# Reading side-chain changes in a nanobody against a RidA family protein

The target was a RidA family protein: MTIEYFAESNPATRTLPRSLATKAGDLVFVSGQVARGEDGGIISGGIEAHTRQTLENVAYVLALAGCTLADVVKTTVWLEDARDFEAFNRVYGEFFRDNKPSRSTLQAKNMVGTKIEIEAIAYKP

The starting nanobody was: QLQLVESGGGLVQAGGSMRLSCAASRNIANFLVGWHRQAPGKQRELVAKIIGDLLIYADSVKGRFTISRDNTKNTVYLQMNSLKVEDTAVYYCAAREPATDLFYWGQGTQVTVSS

Here is the predicted structure of the unmutated complex.
């Protein structure tokens, strides 16, 4: 089995000792994504804007590995503010309308100025 | 180098339809592609984009606009239906290359919706 590594290209992350994603057989592991916009910086706005941007970033990384959000089987979500849980779920549900992945959601202080971080595991046989 | 050339803009009456095309100078099948617009006196805003098979629309255009692409022609389309005067703007095609994270813009095409 050959492991494929997808490198970070964003100036804010490309020197970090991690891959953007890895693919091991039929499984794709997406590194935690945060609410980075097109300029590479964390966008302004509340949890709804941050959740939307973060899931778009997850979808972008999945596309590099030949996957879509429909292939996601597991997500892990870190929210900085537990009071954002309801608003987070509303937006999250727009991206996972049908085949909803299994999920852990935790309150935690993220390493950068984002309100949310999401990692994902996809399966595409 | 990637070049994007928009076409299809012009004058249209409110309630009408128009299709914009964006021709790319090379294959963009794996690019993040989309349409943005800039109305007079306003900042450029996202209209629609494609990420893999995910289609994203601004709330103001949902149900009226449809983004699509034909990878055999290296072309991205924006079908605009039920046009409103407030849709008047310069429309820009954009593409983001995954390997380099470079963002490419077209020159823009004017869409003017008259009442």
């Amino acid at each position: 089995m050959t492991i494929e590594y997808f490198a970070e290209s964003n100036p804010a992350t490309r020197t970090l000792p991690r891959s953007l994603a890895t693919k091991a057989g039929d499984l794709v592991f997406v590194s935690g994504q945060v609410a980075r916009g097109e300029d590479g910086g964390i966008i302004s706005g509340g949890i709804e804007a941050h959740t939307r941007q973060t899931l778009e970033n997850v979808a972008y990384v999945l596309a590099l590995a030949g996957c879509t959000l429909a292939d996601v089987v597991k997500t892990t979500v870190w929210l900085e503010d537990a009071r954002d849980f309801e608003a987070f779920n509303r937006v999250y549900g727009e991206f996972f309308r049908d085949n909803k992945p299994s999920r852990s959601t935790l309150q935690a202080k993220n390493m950068v100025g984002t309100k949310i971080e999401i990692e994902a595991i996809a399966y595409k046989p | 180098q990637l070049q994007l050339v928009e076409s299809g803009g012009g004058l249209v009456q409110a309630g009408g339809s128009m299709r914009l095309s964006c021709a790319a100078s090379r294959n963009i099948a794996n690019f993040l592609v989309g349409w943005h617009r800039q109305a007079p006196g306003k900042q450029r805003e996202l209209v629609a984009k494609i990420i893999g098979d995910l289609l994203i629309y601004a709330d103001s255009v949902k149900g009226r606009f449809t983004i699509s692409r034909d990878n055999t022609k290296n072309t991205v389309y924006l079908q605009m239906n039920s046009l409103k005067v407030e849709d008047t703007a310069v429309y820009y095609c954009a593409a983001r290359e995954p390997a380099t994270d470079l963002f490419y813009w077209g020159q823009g095409t004017q869409v003017t919706v008259s009442s």

All structures and binding outcomes described here were computed, and none was measured.

## CDR2 and the neighbouring loops

The first mutation, I56Q in the binder's CDR2, appeared to impair predicted binding relative to the starting design, which served as the reference. Ile56 had rested against the target's Glu56, whereas the glutamine variant could not be placed reliably. Glutamate has a nonpolar stem beneath its charge, which may suit a hydrophobic neighbour.

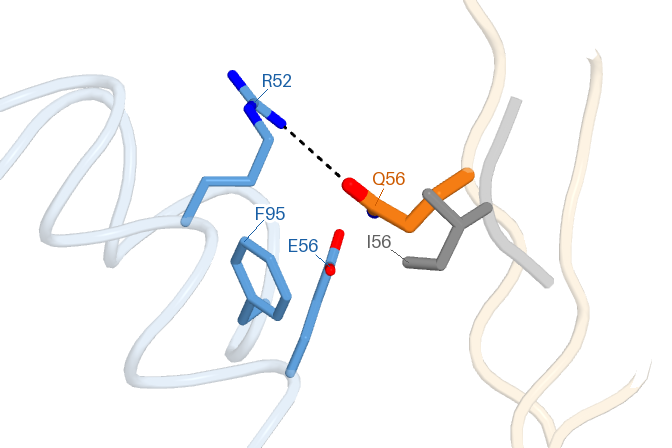
I56Q is shown with the old side chain in gray, the new one in orange, and the target's Arg52, Glu56 and Phe95 in blue. In every panel, a dashed line is a polar contact in that particular model; only those that persist from model to model count as bonds in the text.

Applied to this binder, L54I was predicted to be highly detrimental. Leu54 in CDR2 had packed against the target's Phe95, and with isoleucine no dependable complex emerged. The side chains are isomers, so shape probably mattered more than hydrophobicity alone.

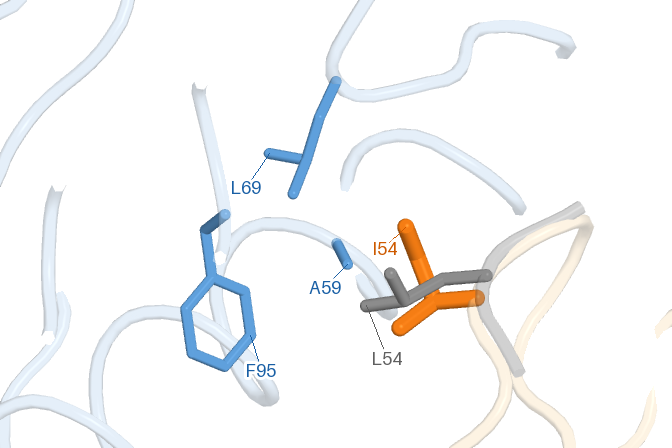
L54I is shown with the target's Ala59, Leu69 and Phe95.

Pairing L32V in CDR1 with D53Y in CDR2 was a loss for modelled binding. The binder's Leu32 had met the target's Tyr60, and its Asp53 the target's Thr68, but the variant's position was uncertain. Either valine's shorter reach or tyrosine's bulk could have been responsible.

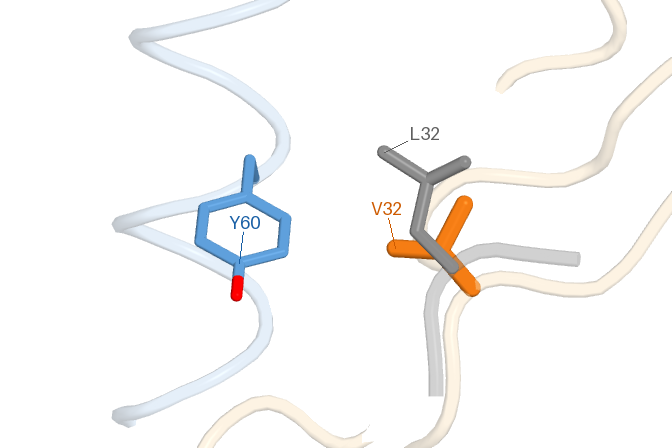
L32V is shown with the target's Tyr60.

When D53Y was assessed with E97S in CDR3, the binder was predicted to underperform the reference. Its Glu97 had only grazed the target's Tyr60, and the variant had no clear binding mode. Suspicion fell on the recurring tyrosine beside the target's Thr68, although D53Y was never tested alone.

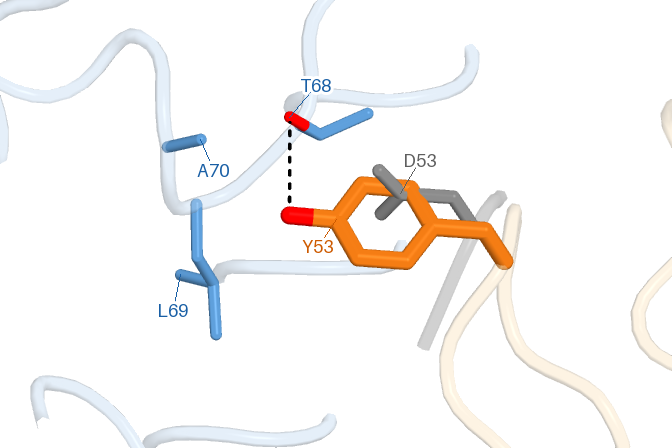
D53Y is shown with the target's Thr68, Leu69 and Ala70.

In the model, I56N appeared to leave the binder worse at binding. No trustworthy arrangement replaced the packing of Ile56 on the target's Glu56. Both polar amides had now fared poorly, suggesting that isoleucine's nonpolar surface was useful.

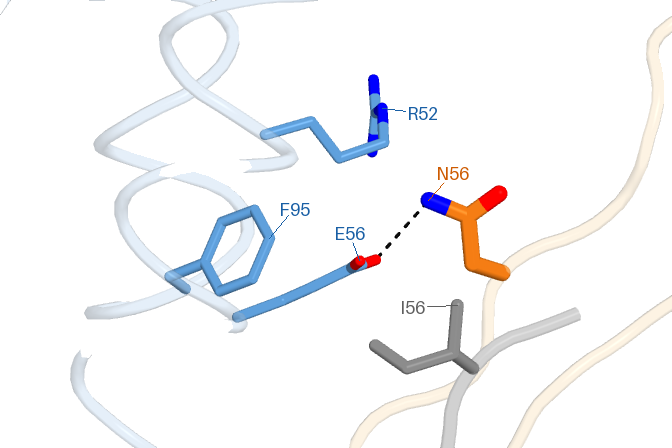
I56N is shown with the target's Arg52, Glu56 and Phe95.

## CDR3 and CDR2 along the target's loops and helices

Together, D101N and F103R in CDR3 appeared to improve predicted binding. Asn101 settled against the target's Ser9 and Asn10, which aspartate had merely brushed. Arg103 kept phenylalanine's packing on the target's Glu38 and added a salt bridge to it. Charge pairing was a plausible contributor, though neither mutation was made alone. This variant became the reference.

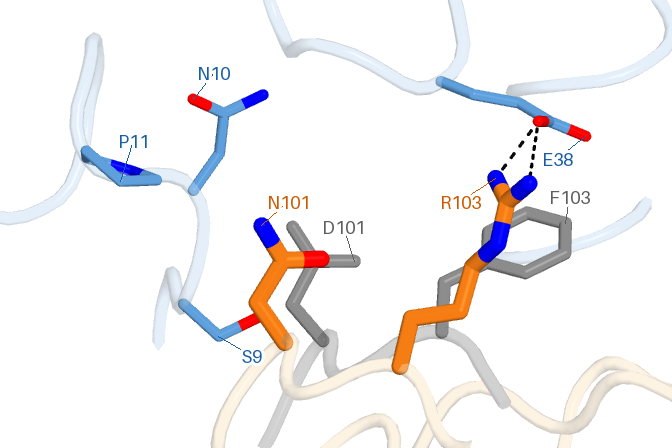
D101N and F103R are shown with the target's Ser9, Asn10, Pro11 and Glu38.

On this new reference, L54Y was predicted to be severely detrimental. The contact of the binder's Leu54 with the target's Phe95 gave way to an unresolved complex. With both an isomer and a larger aromatic disfavoured, the site seemed to need leucine's particular shape.

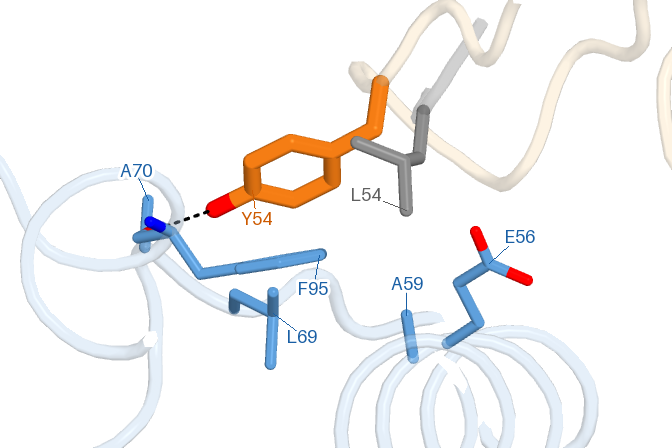
L54Y is shown with the target's Glu56, Ala59, Leu69, Ala70 and Phe95.

D53N was binding-neutral in the prediction and was not kept. Asn53 lay against the target's Thr68 as aspartate had, suggesting that the charge was dispensable. Elsewhere, the binder's Lys49 gained a salt bridge to the target's Glu38, while its Pro98 lost packing on the target's Tyr60.

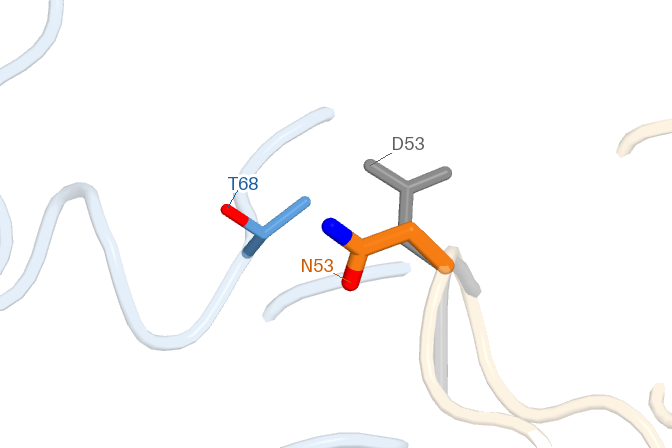
D53N is shown with the target's Thr68.

With A99E in CDR3, the binder was computed to perform like the reference, which stayed unchanged. Alanine and glutamate both only skimmed the target's Ser9, as might be expected at the rim of an interface. The binder's Pro98 again came away from the target's Tyr60 without evident cost.

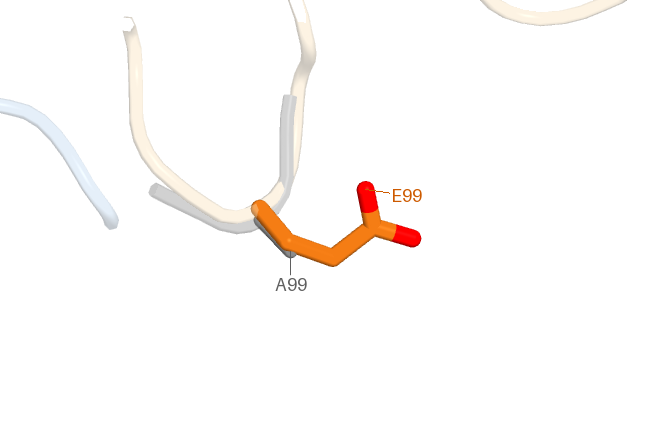
A99E is shown with no target residue near enough to draw.

In the model, R103L appeared to make the nanobody a poorer binder. Arginine's packing and salt bridge with the target's Glu38 vanished, and leucine found no lasting partner. The binder's Pro98 also lost its backbone hydrogen bond to the target's Ser9 and its packing on Tyr60. This supported a role for arginine's reach and charge.

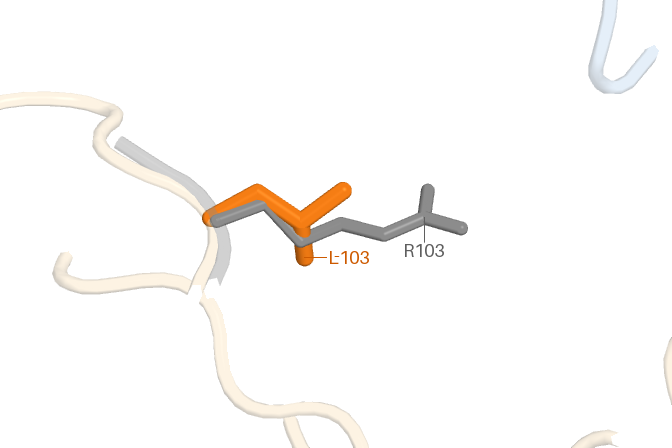
R103L is shown with the old binder laid onto the new pose and no target residue near enough to draw.

G52L and I56L, combined in CDR2, appeared to impair predicted binding greatly. Gly52 had lightly touched the target's Ala63 and Ile56 had leaned on its Glu56, but the variant could not be positioned convincingly. Crowding at position 52 or altered branching at position 56 might have been the cause.

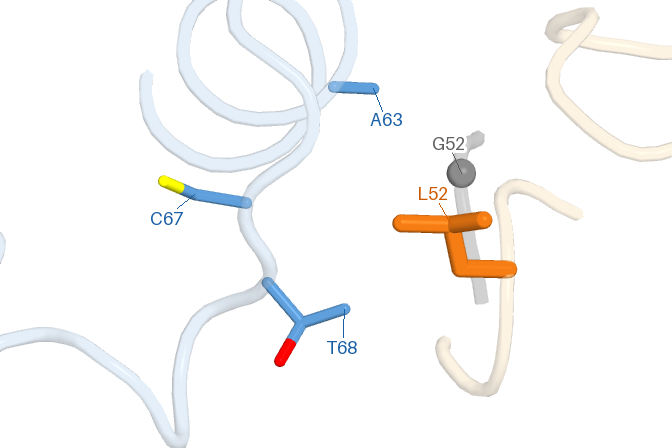
G52L is shown with the target's Ala63, Cys67 and Thr68.

Applied together in CDR3, R96Q and A99I were predicted to be detrimental. Arg96 had made only glancing contact with the target's Tyr60, as had Ala99 with its Ser9, and the variant's placement was unreliable. Such faint contacts did not explain the loss.

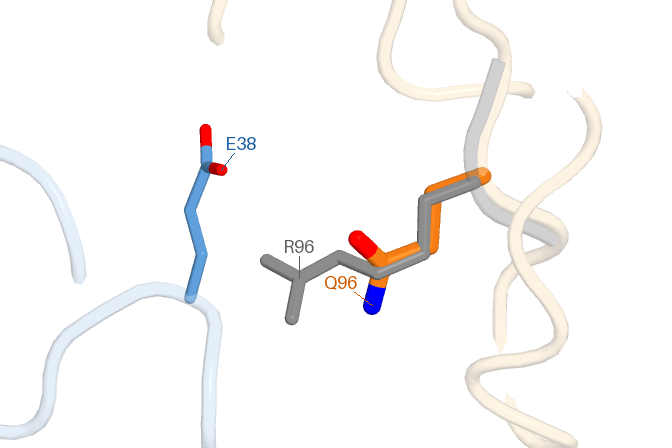
R96Q is shown with the target's Glu38, with the variant laid onto the earlier design's pose.

G52Q alone was a loss for computed binding. Glycine had sat just within reach of the target's Ala63, while glutamine left the binding mode unsettled. Glycine takes little room and permits unusual backbone angles, and either property could explain why both variants with a side chain here fell behind.

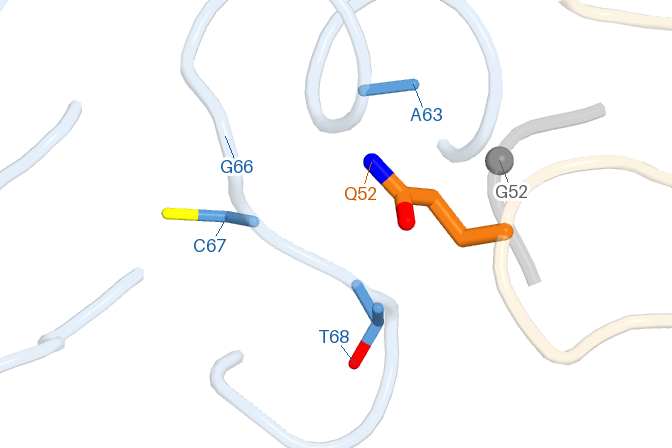
G52Q is shown with the target's Ala63, Gly66, Cys67 and Thr68.

## Around the target's Ser9 and Tyr60

When T100N in CDR3 was assessed, the binder was predicted to match the reference, and the mutation was not retained. Both small polar side chains scarcely reached the target's Ser9, so there was probably little to gain or lose.

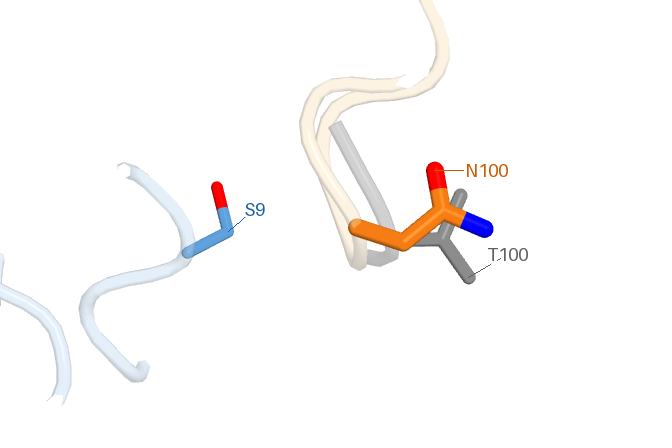
T100N is shown with the target's Ser9.

In the model, E97D in CDR3 appeared to leave the binder far better at binding. Where Glu97 had grazed the target's Tyr60, Asp97 made a backbone hydrogen bond to it. The binder also gained packing from Asn30 to the target's Ala63 and from Leu54 to its Glu56, plus a salt bridge from Arg96 to its Glu38. It gave up the packing of Ile51 and Asp53 on the target's Glu56 and Thr68, respectively, and the backbone hydrogen bond from Pro98 to the target's Ser9. Aspartate carries the same charge on a shorter side chain, which may have let the loop seat differently. This variant became the reference.

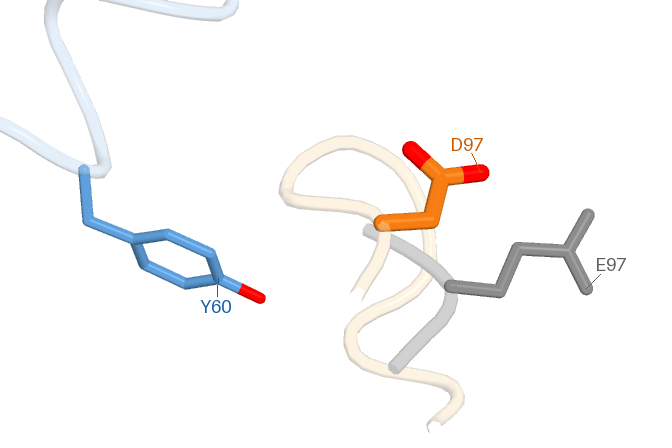
E97D is shown with the target's Tyr60.

Applied to that binder, L32E in CDR1 was predicted to be beneficial and was carried forward. Glu32 packed on the target's Tyr60 as leucine had, plausibly through its nonpolar stem. The binder's Ile51 and Asp53 regained their contacts with the target's Glu56 and Thr68, its Leu54 traded the target's Glu56 for Ala59, and its Arg96 lost the salt bridge to Glu38. The benefit may have come from this wider adjustment, since the local contact did not explain it.

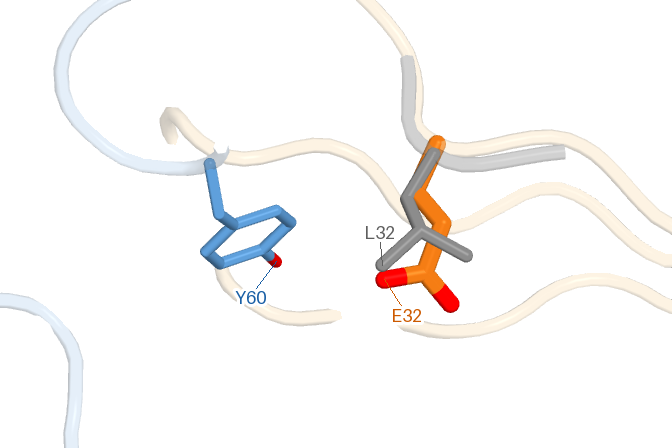
L32E is shown with the target's Tyr60.

## The whole interface

The best design carried L32E, E97D, D101N and F103R, and was predicted to bind far better than the start, with a confidently modelled interface. Its sequence was: QLQLVESGGGLVQAGGSMRLSCAASRNIANFEVGWHRQAPGKQRELVAKIIGDLLIYADSVKGRFTISRDNTKNTVYLQMNSLKVEDTAVYYCAARDPATNLRYWGQGTQVTVSS

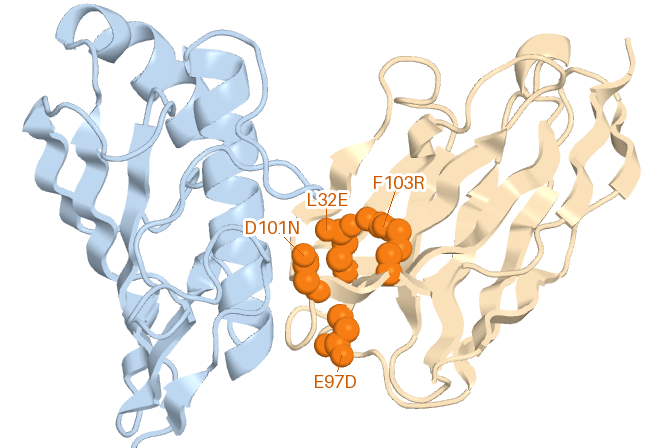
The final complex is shown with the target in pale blue, the binder in pale orange, and the side chains that differ from the start as orange spheres.

The predictions favoured a binder that surrounded the target's helical Tyr60. The binder's Glu32, Ile51, Arg96 and Pro98 packed against it, while Arg96 and Asn101 made hydrogen bonds to it and Asp97 made a backbone one. The shorter acid was preferred at position 97, and glutamate over leucine at position 32. Opposite the target's loop residue Glu38, a long, positive side chain suited binder position 103.

In CDR2, the predictions favoured closely fitted aliphatic side chains. Leu54 lay against the target's Ala59, Leu69 and Phe95, and Ile51 and Ile56 against its Glu56, whose charge was met by the binder's Lys49. Binder positions 99 and 100 tolerated the polar replacements tried, as did position 53 with asparagine.

By these predictions, the changes to avoid in the binder were reshaping Leu54, adding bulk at Gly52, placing an amide at position 56 and exchanging Arg103 for leucine. Tyrosine at position 53 and the R96Q and A99I pair also called for caution, although their evidence came only from combined mutations.